The target is a DUF2835 domain-containing protein from Gammaproteobacteria, with this sequence: MANQVEIQLTINADEYLKMYQGRANDVVARAVDGRRIRFPARILQRFVTREGVSGAFIITFDEANRFRSIERKLR

We start from this antibody Fv, numbered sequentially along each chain: VH: QVQLQESGPGLVKPSQTLSLTCSFSGFSLSISSFGAGWIRQPSGKGLEWLAHITSGGSTNYNPSLKSRLTISKDTSKNQVSLKITSVTAADTAVYFCARAFTNRPTYDSWGQGTLVTVSS VL: DIQMTQSTSSLSASVGDRVTITCRASQSVGILLNWYQQKPGKAVKLLIYWTNKLESGVPSRFSGSGSGTDYTLTISSLQQEDFATYFCQQAGNSPSTFGQGTKLEIK

Here is the predicted structure of the unmutated complex.
């Protein structure tokens, strides 16, 4: 069974680029349910603008906690 | 509207120091995430990145020019400057200043360039 | 230093053509790959930033793609005003480096 997690992001462009270029290339975000979620920065690339990445997102993981998908939560 | 204007000496003798100034209008260097850089282009050749200064004042230089480069920012004058010491004929080029919208050298606004010739 | 290679220095095309300009990095450069347009007597213009992001005010016929070491700029339907020289730039590693340029000329 796939698991879904909602996260809220507010990451400016420089912060995102540091994460993308950093040693682990990871973003650490807090889910709305309080869990800490770690995922590759490249997953956010299609959402990034010159202002960075902001908004609510739904991340889907498989049963082995491997990344499946990310989508922007519609308002 | 954002505009950048390079100002320079036009002609410089070998071994002298080349000083360039970039004046910005339409935005302020004192605020936000904007940085600046200098790029040059010898006649008929490609672009060579020279230096970058971040919004916070951190500097980064092209090591191929070793320690000959100095980039600085004067936010009260809304200007960025470049100095190149000990110039030779190889430093003859059109010099561009450019604005970056992050701390990385992605340049969204450029000046028109100023020609500097190094000749005795 | 990362060398950026644009294997085609000059390219002839007609209005309406689909044009692809390539850029190869000597090693992986990640997301920070930009494309610029240069015309004589005009300021250099940013077209595409961070591989595939279209700069504000740039026509949608311009697009970018790529990853790792291979990147492309595509013009889906060439217009008269698109004849210019195009440069790629990597900004992920110091020093930042440019490709040598591809001049797009009228056939």
């Amino acid at each position: 069974m796939a698991n879904q997690v909602e996260i809220q992001l507010t990451i400016n462009a420089d912060e995102y680029l540091k994460m993308y270029q950093g040693r682990a290339n990871d973003v650490v975000a807090r889910a709305v349910d309080g869990r800490r979620i770690r995922f590759p920065a490249r997953i956010l690339q299609r959402f990034v603008t010159r202002e960075g990445v902001s908004g609510a997102f739904i991340i889907t993981f498989d049963e082995a906690n491997r990344f499946r998908s990310i989508e922007r939560k519609l308002r | 509207q954002v505009q950048l204007q390079e100002s320079g000496p036009g002609l410089v003798k070998p071994s002298q120091t080349l000083s360039l100034t970039c004046s910005f209008s339409g935005f302020s260097l004192s605020i936000s995430s904007f940085g600046a850089g200098w790029i040059r282009q010898p006649s008929g050749k490609g672009l060579e990145w020279l230096a970058h200064i971040t919004s916070g004042g951190s500097t980064n230089y092209n090591p191929s020019l070793k320690s000959r480069l100095t980039i600085s920012k004067d936010t009260s004058k809304n200007q960025v400057s470049l100095k190149i010491t000990s110039v030779t004929a190889a430093d003859t080029a059109v010099y561009f200043c450019a604005r970056a919208f992050t701390n990385r050298p992605t340049y969204d606004s450029w000046g028109q360039g100023t020609l500097v010739t190094v000749s005795s | 230093d990362i060398q950026m290679t644009q294997s085609t220095s000059s390219l002839s095309a007609s209005v309406g053509d689909r044009v692809t300009i390539t850029c190869r990095a000597s090693q992986s450069v990640g997301i920070l790959l930009n494309w610029y347009q240069q015309k004589p007597g005009k300021a250099v213009k940013l077209l595409i930033y961070w591989t595939n992001k279209l700069e504000s005010g740039v026509p949608s016929r311009f697009s970018g793609s790529g990853s790792g070491t291979d990147y492309t700029l595509t013009i889906s339907s060439l217009q008269q005003e698109d004849f210019a020289t195009y440069f790629c730039q990597q900004a992920g590693n110091s020093p930042s480096t440019f490709g040598q340029g591809t001049k797009l000329e009228i056939k």

All structures here are modeled, and every effect on binding is an estimate that no experiment has tested.

Our first variant is light I31→F, and it is predicted to strengthen binding. The isoleucine, in CDR-L1, rests against target Y20 and Q45. Phenylalanine keeps both and also reaches target Y16 and L17, while light Y49 picks up a contact with target T49. The larger ring probably covers this aromatic and aliphatic patch more fully. This variant becomes the reference, the best design so far, on which we build and against which we compare.

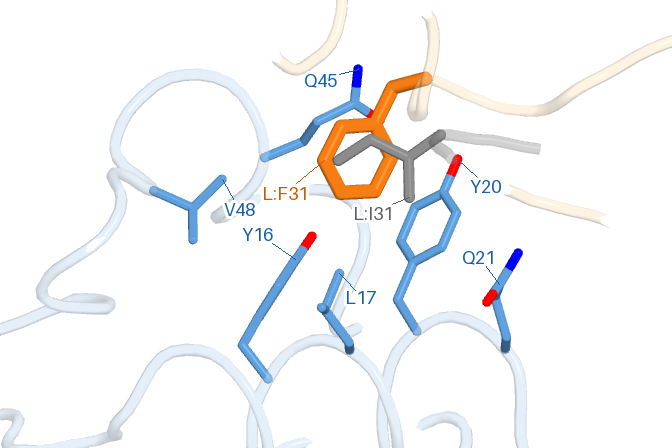
Light I31→F, with the old side chain in gray, the new one in orange, and target Y16, L17, Y20, Q21, Q45 and V48 in blue. In every panel, a dashed line is a polar contact in that particular model; some don't hold up in repeat predictions, and the text doesn't count them.

Light G92→R leaves predicted binding about where it was. In CDR-L3, the glycine makes a backbone hydrogen bond to target Q21, whereas the arginine only grazes that residue. The contacts don't explain why losing the bond costs nothing apparent. The reference keeps its glycine.

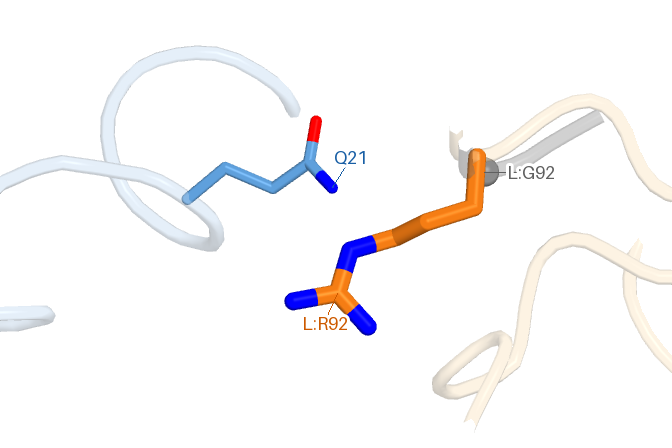
Light G92→R beside target Q21.

In CDR-H3, heavy N103→H is predicted to be helpful. The asparagine lies against target D14 and bonds to it through the backbone. Histidine preserves that, adds hydrogen bonds to target D14 and Q21, and touches target L17 and K18. A ring that offers both polar atoms and a flat face seems well suited to this mixed stretch of helix. We carry it forward along with light F31.

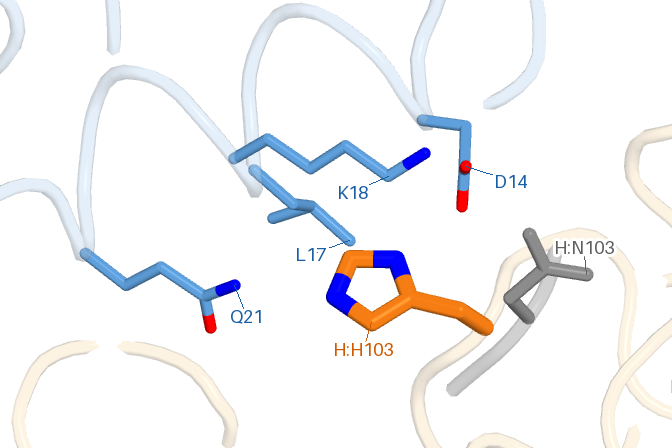
Heavy N103→H among target D14, L17, K18 and Q21.

Now take heavy S33→D + F101→Y + D108→T, which is predicted to weaken binding greatly. Heavy position 33, in CDR-H1, gives up a faint contact with target D14. In CDR-H3, tyrosine leans on target R50 as phenylalanine does, but threonine loses the aspartate's packing and salt bridge with that arginine. Elsewhere, heavy T102 leaves target L17, and heavy H103 drops a hydrogen bond to target D14. The salt bridge is the natural suspect, although we can't separate the three changes. None is kept.

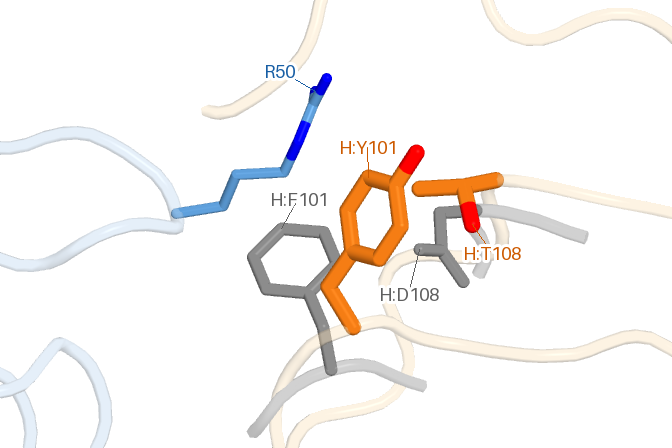
Heavy F101→Y + D108→T around target R50.

With light G30→T, the prediction is essentially unchanged. The CDR-L1 glycine hardly reaches target Y20, and threonine settles against it. So an added contact need not bring a predicted gain, and the reference stays as it is.

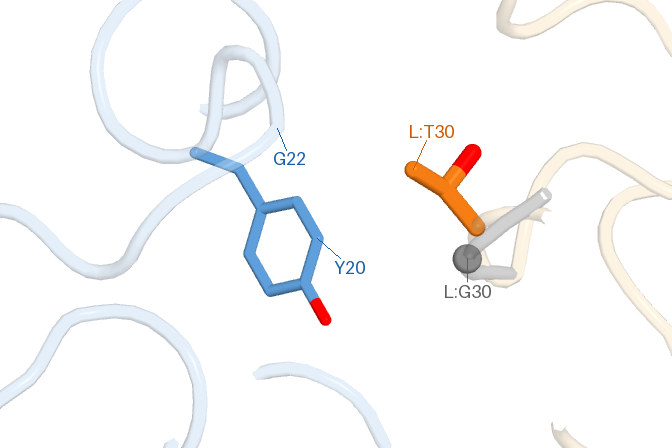
Light G30→T near target Y20 and G22.

Heavy R104→W + light Y49→T + light W50→N is predicted to be very harmful. In the reference, heavy R104 of CDR-H3 lies along target L17 and Q21 and hydrogen-bonds to the latter. Light Y49, a framework residue, contacts target T49 and R50, and light W50 of CDR-L2 covers target L17, V48 and T49. The variant can't be placed reliably on the target, so we have no new contacts to read. Removing two neighboring aromatic rings could well be costly, but this variant alone can't assign the blame. We set it aside.

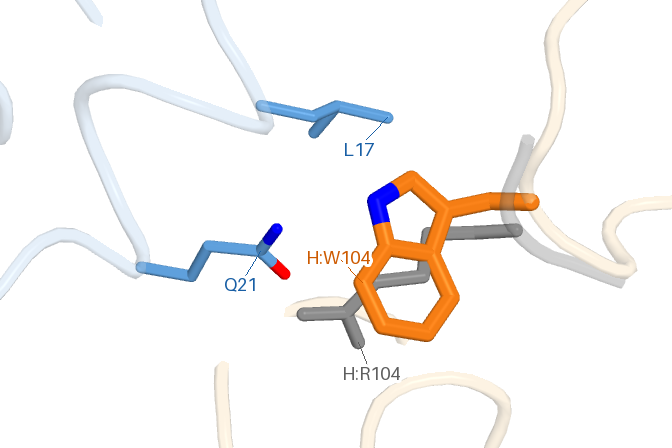
Heavy R104→W near target L17 and Q21, with the variant laid onto the earlier design's pose.

For heavy F101→E, binding is predicted to weaken sharply. You might expect a glutamate to pair with target R50, yet it scarcely meets the arginine that the phenylalanine rests on. Its neighbors change too: heavy T102 trades target L17 for R50, and heavy H103 loses its backbone bond to target D14. The ring may be supporting this loop's fit in a way that an opposite charge can't replace. Phenylalanine stays.

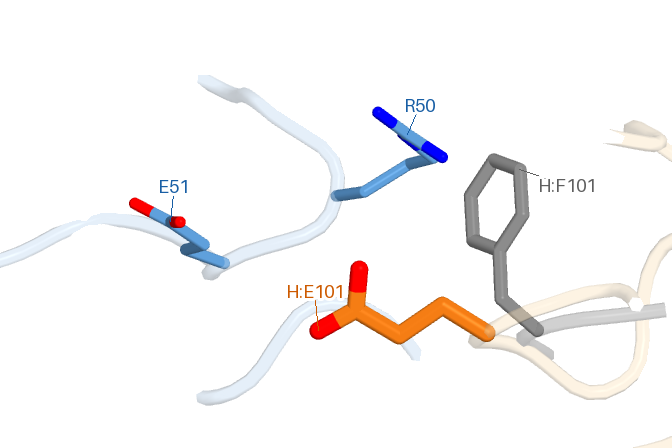
Heavy F101→E with target R50 and E51.

Light Y49→T, this time alone, is predicted to do severe harm. The tyrosine sits against target T49 and R50 and hydrogen-bonds to the backbone of that arginine. With threonine, no trustworthy pose emerges. It also has a hydroxyl, but presumably lacks the reach and surface to do the same job. This change is thus enough for a large predicted loss, though that doesn't clear its two earlier companions. We keep the tyrosine.

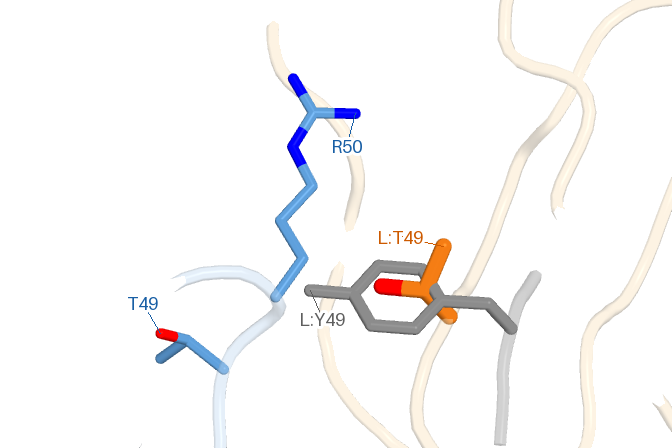
Light Y49→T beside target T49 and R50.

At the same position, light Y49→D is also predicted to weaken binding greatly. Again the placement is too uncertain to tell us what becomes of the tyrosine's contacts. Both replacements are short and polar, which suggests that the ring and its far-reaching hydroxyl matter more here than a negative charge near target R50. The reference is unchanged.

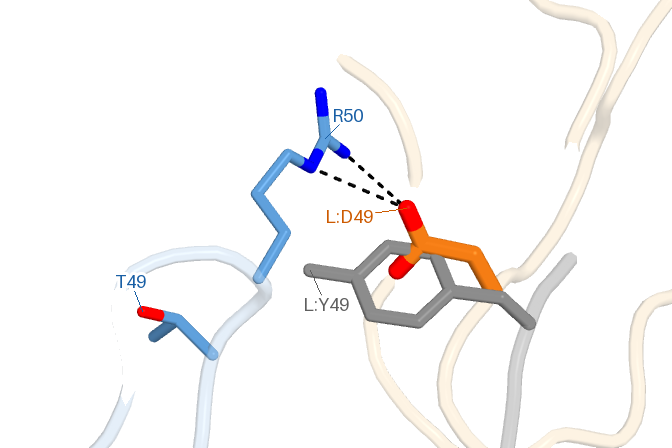
Light Y49→D beside target T49 and R50.

Back in CDR-L1, light L32→G is predicted to be harmful. The leucine only brushes target L17, and glycine has no lasting contact. Most of the difference appears elsewhere: heavy H103 loses a hydrogen bond to target D14 and its packing with target L17 and K18. New contacts, from heavy S33 to target D14 and from light F31 to target V48, apparently don't compensate. The leucine may help hold CDR-H3 in place, and we retain it.

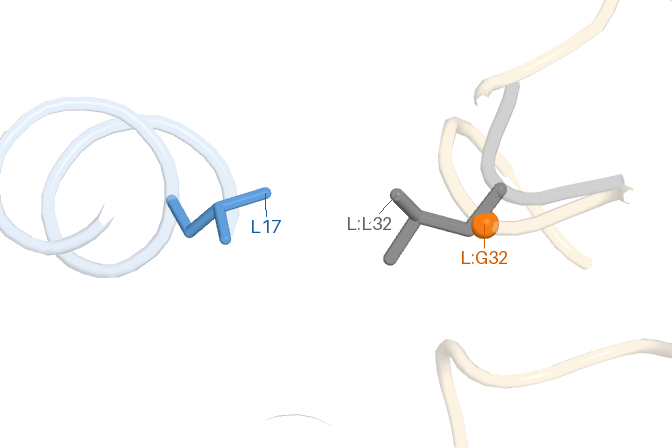
Light L32→G near target L17.

Heavy L29→S + heavy R104→I + light G92→R is predicted to strengthen binding. Heavy position 29, in CDR-H1, has no stable contact before or after. At heavy 104, isoleucine stays on target L17 but gives up the arginine's packing and hydrogen bond with target Q21. Light R92 now makes a backbone hydrogen bond to that glutamine, where the current reference's glycine has no steady contact, and light F31 gains target V48.

Perhaps the work is better divided, with an aliphatic side chain on the target's leucine and the light chain tending its glutamine. But light G92→R alone was neutral in an earlier background, and the other changes are never isolated, so the credit belongs to the set. All three enter the reference.

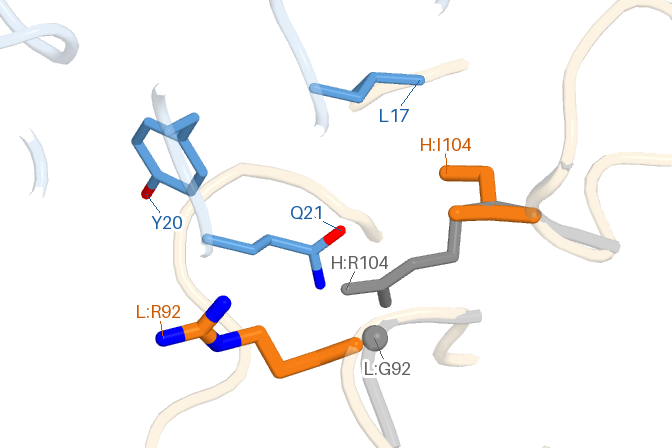
Heavy R104→I + light G92→R with target L17, Y20 and Q21.

Heavy T102→V + heavy H103→N + light K53→N is predicted to be harmless, with no real gain. Valine keeps the threonine's contacts with target D14 and L17 but loses A13. Asparagine at heavy 103 retains the backbone bond to target D14 and rests against it, without the histidine's extra bond or its reach to target L17 and K18. In CDR-L2, the lysine bonds to the backbone of target Q45, R46 and V48, while its replacement merely skims target V48 and T49. The contacts don't explain why so much can go at so little cost. We stay with the reference.

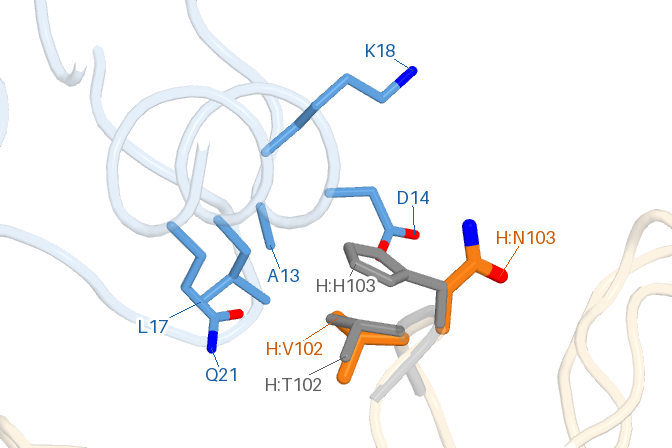
Heavy T102→V + H103→N among target A13, D14, L17, K18 and Q21.

Next is heavy R99→Y, which is predicted to weaken binding. This CDR-H3 arginine sits close to target R50, an apparently unfavorable pairing of positive charges. Tyrosine removes the pairing but finds no steady contact of its own, and light W50 loses touch with target R50. The arginine may have a structural role that outweighs any repulsion, and it remains in place.

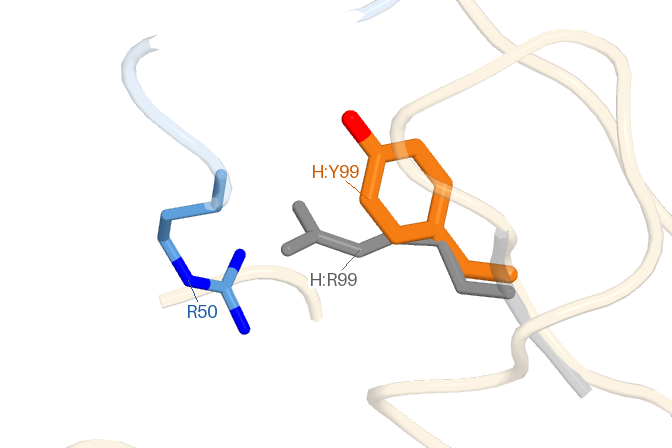
Heavy R99→Y near target R50.

Light K53→F is predicted to be very harmful. Phenylalanine keeps the lysine's contact with target V48 and adds T49, but it can't donate hydrogen bonds to the backbone of target Q45, R46 and V48. Those bonds may not be the whole story, since asparagine also loses them and is tolerated, at least in combination. A bulky nonpolar ring may simply be a poor neighbor for exposed backbone oxygens. We keep the lysine.

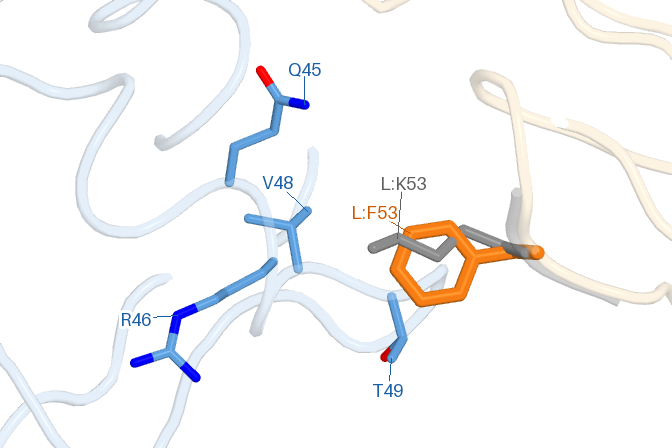
Light K53→F with target Q45, R46, V48 and T49.

With heavy T102→W, binding is predicted to weaken substantially. Threonine nestles against target A13, D14 and L17. Tryptophan keeps only L17 of these and extends to target R50, touching it and bonding to its backbone. Meanwhile, light Y49 and W50 both lose target T49, and light F31 exchanges target V48 for L17. The large ring seems to gain its contacts at the expense of the light chain's fit, and it is not carried forward.

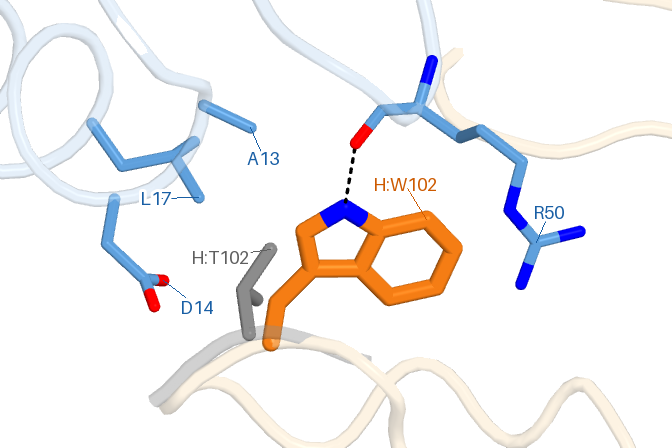
Heavy T102→W with target A13, D14, L17 and R50.

The best design overall therefore carries heavy L29→S + N103→H + R104→I and light I31→F + G92→R. It is predicted to bind far more strongly than the starting antibody, with moderate confidence in the modeled interface.

Here is its sequence: VH: QVQLQESGPGLVKPSQTLSLTCSFSGFSSSISSFGAGWIRQPSGKGLEWLAHITSGGSTNYNPSLKSRLTISKDTSKNQVSLKITSVTAADTAVYFCARAFTHIPTYDSWGQGTLVTVSS VL: DIQMTQSTSSLSASVGDRVTITCRASQSVGFLLNWYQQKPGKAVKLLIYWTNKLESGVPSRFSGSGSGTDYTLTISSLQQEDFATYFCQQARNSPSTFGQGTKLEIK

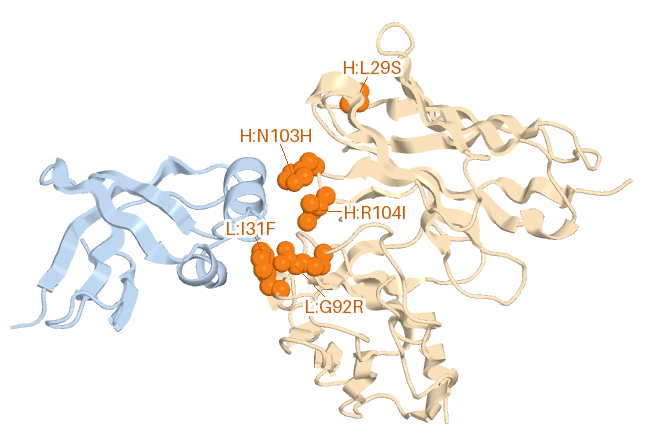
The whole final complex, with the target in pale blue, the binder in pale orange, and the side chains that differ from the start as orange spheres.

So what does this target want from a binder? On its helical surface, the predictions favor an aromatic ring at light 31, against target Y16 and Y20, and a compact side chain at heavy 102, against target D14 and L17. Heavy 103 supplies hydrogen bonding to target D14, with histidine favored in the single comparison, although asparagine is tolerated in a combination. Isoleucine at heavy 104 and arginine at light 92, meeting target L17 and Q21, are favored as part of a set with heavy S29.

Around the target's V48 to R50 loop, the predictions favor keeping aromatic rings at light 49 and heavy 101, and a polar side chain such as lysine at light 53. Light W50 and the salt bridges from heavy D108 and light E55 to target R50 also carry the modeled interface, though none is tested alone.

The predictions argue against swapping those rings for short polar or acidic residues, and against bulky aromatics at heavy 102 or light 53. They also favor leaving light L32 and heavy R99 alone, since a residue that looks idle, or even repulsive, may be supporting the ones that meet the target.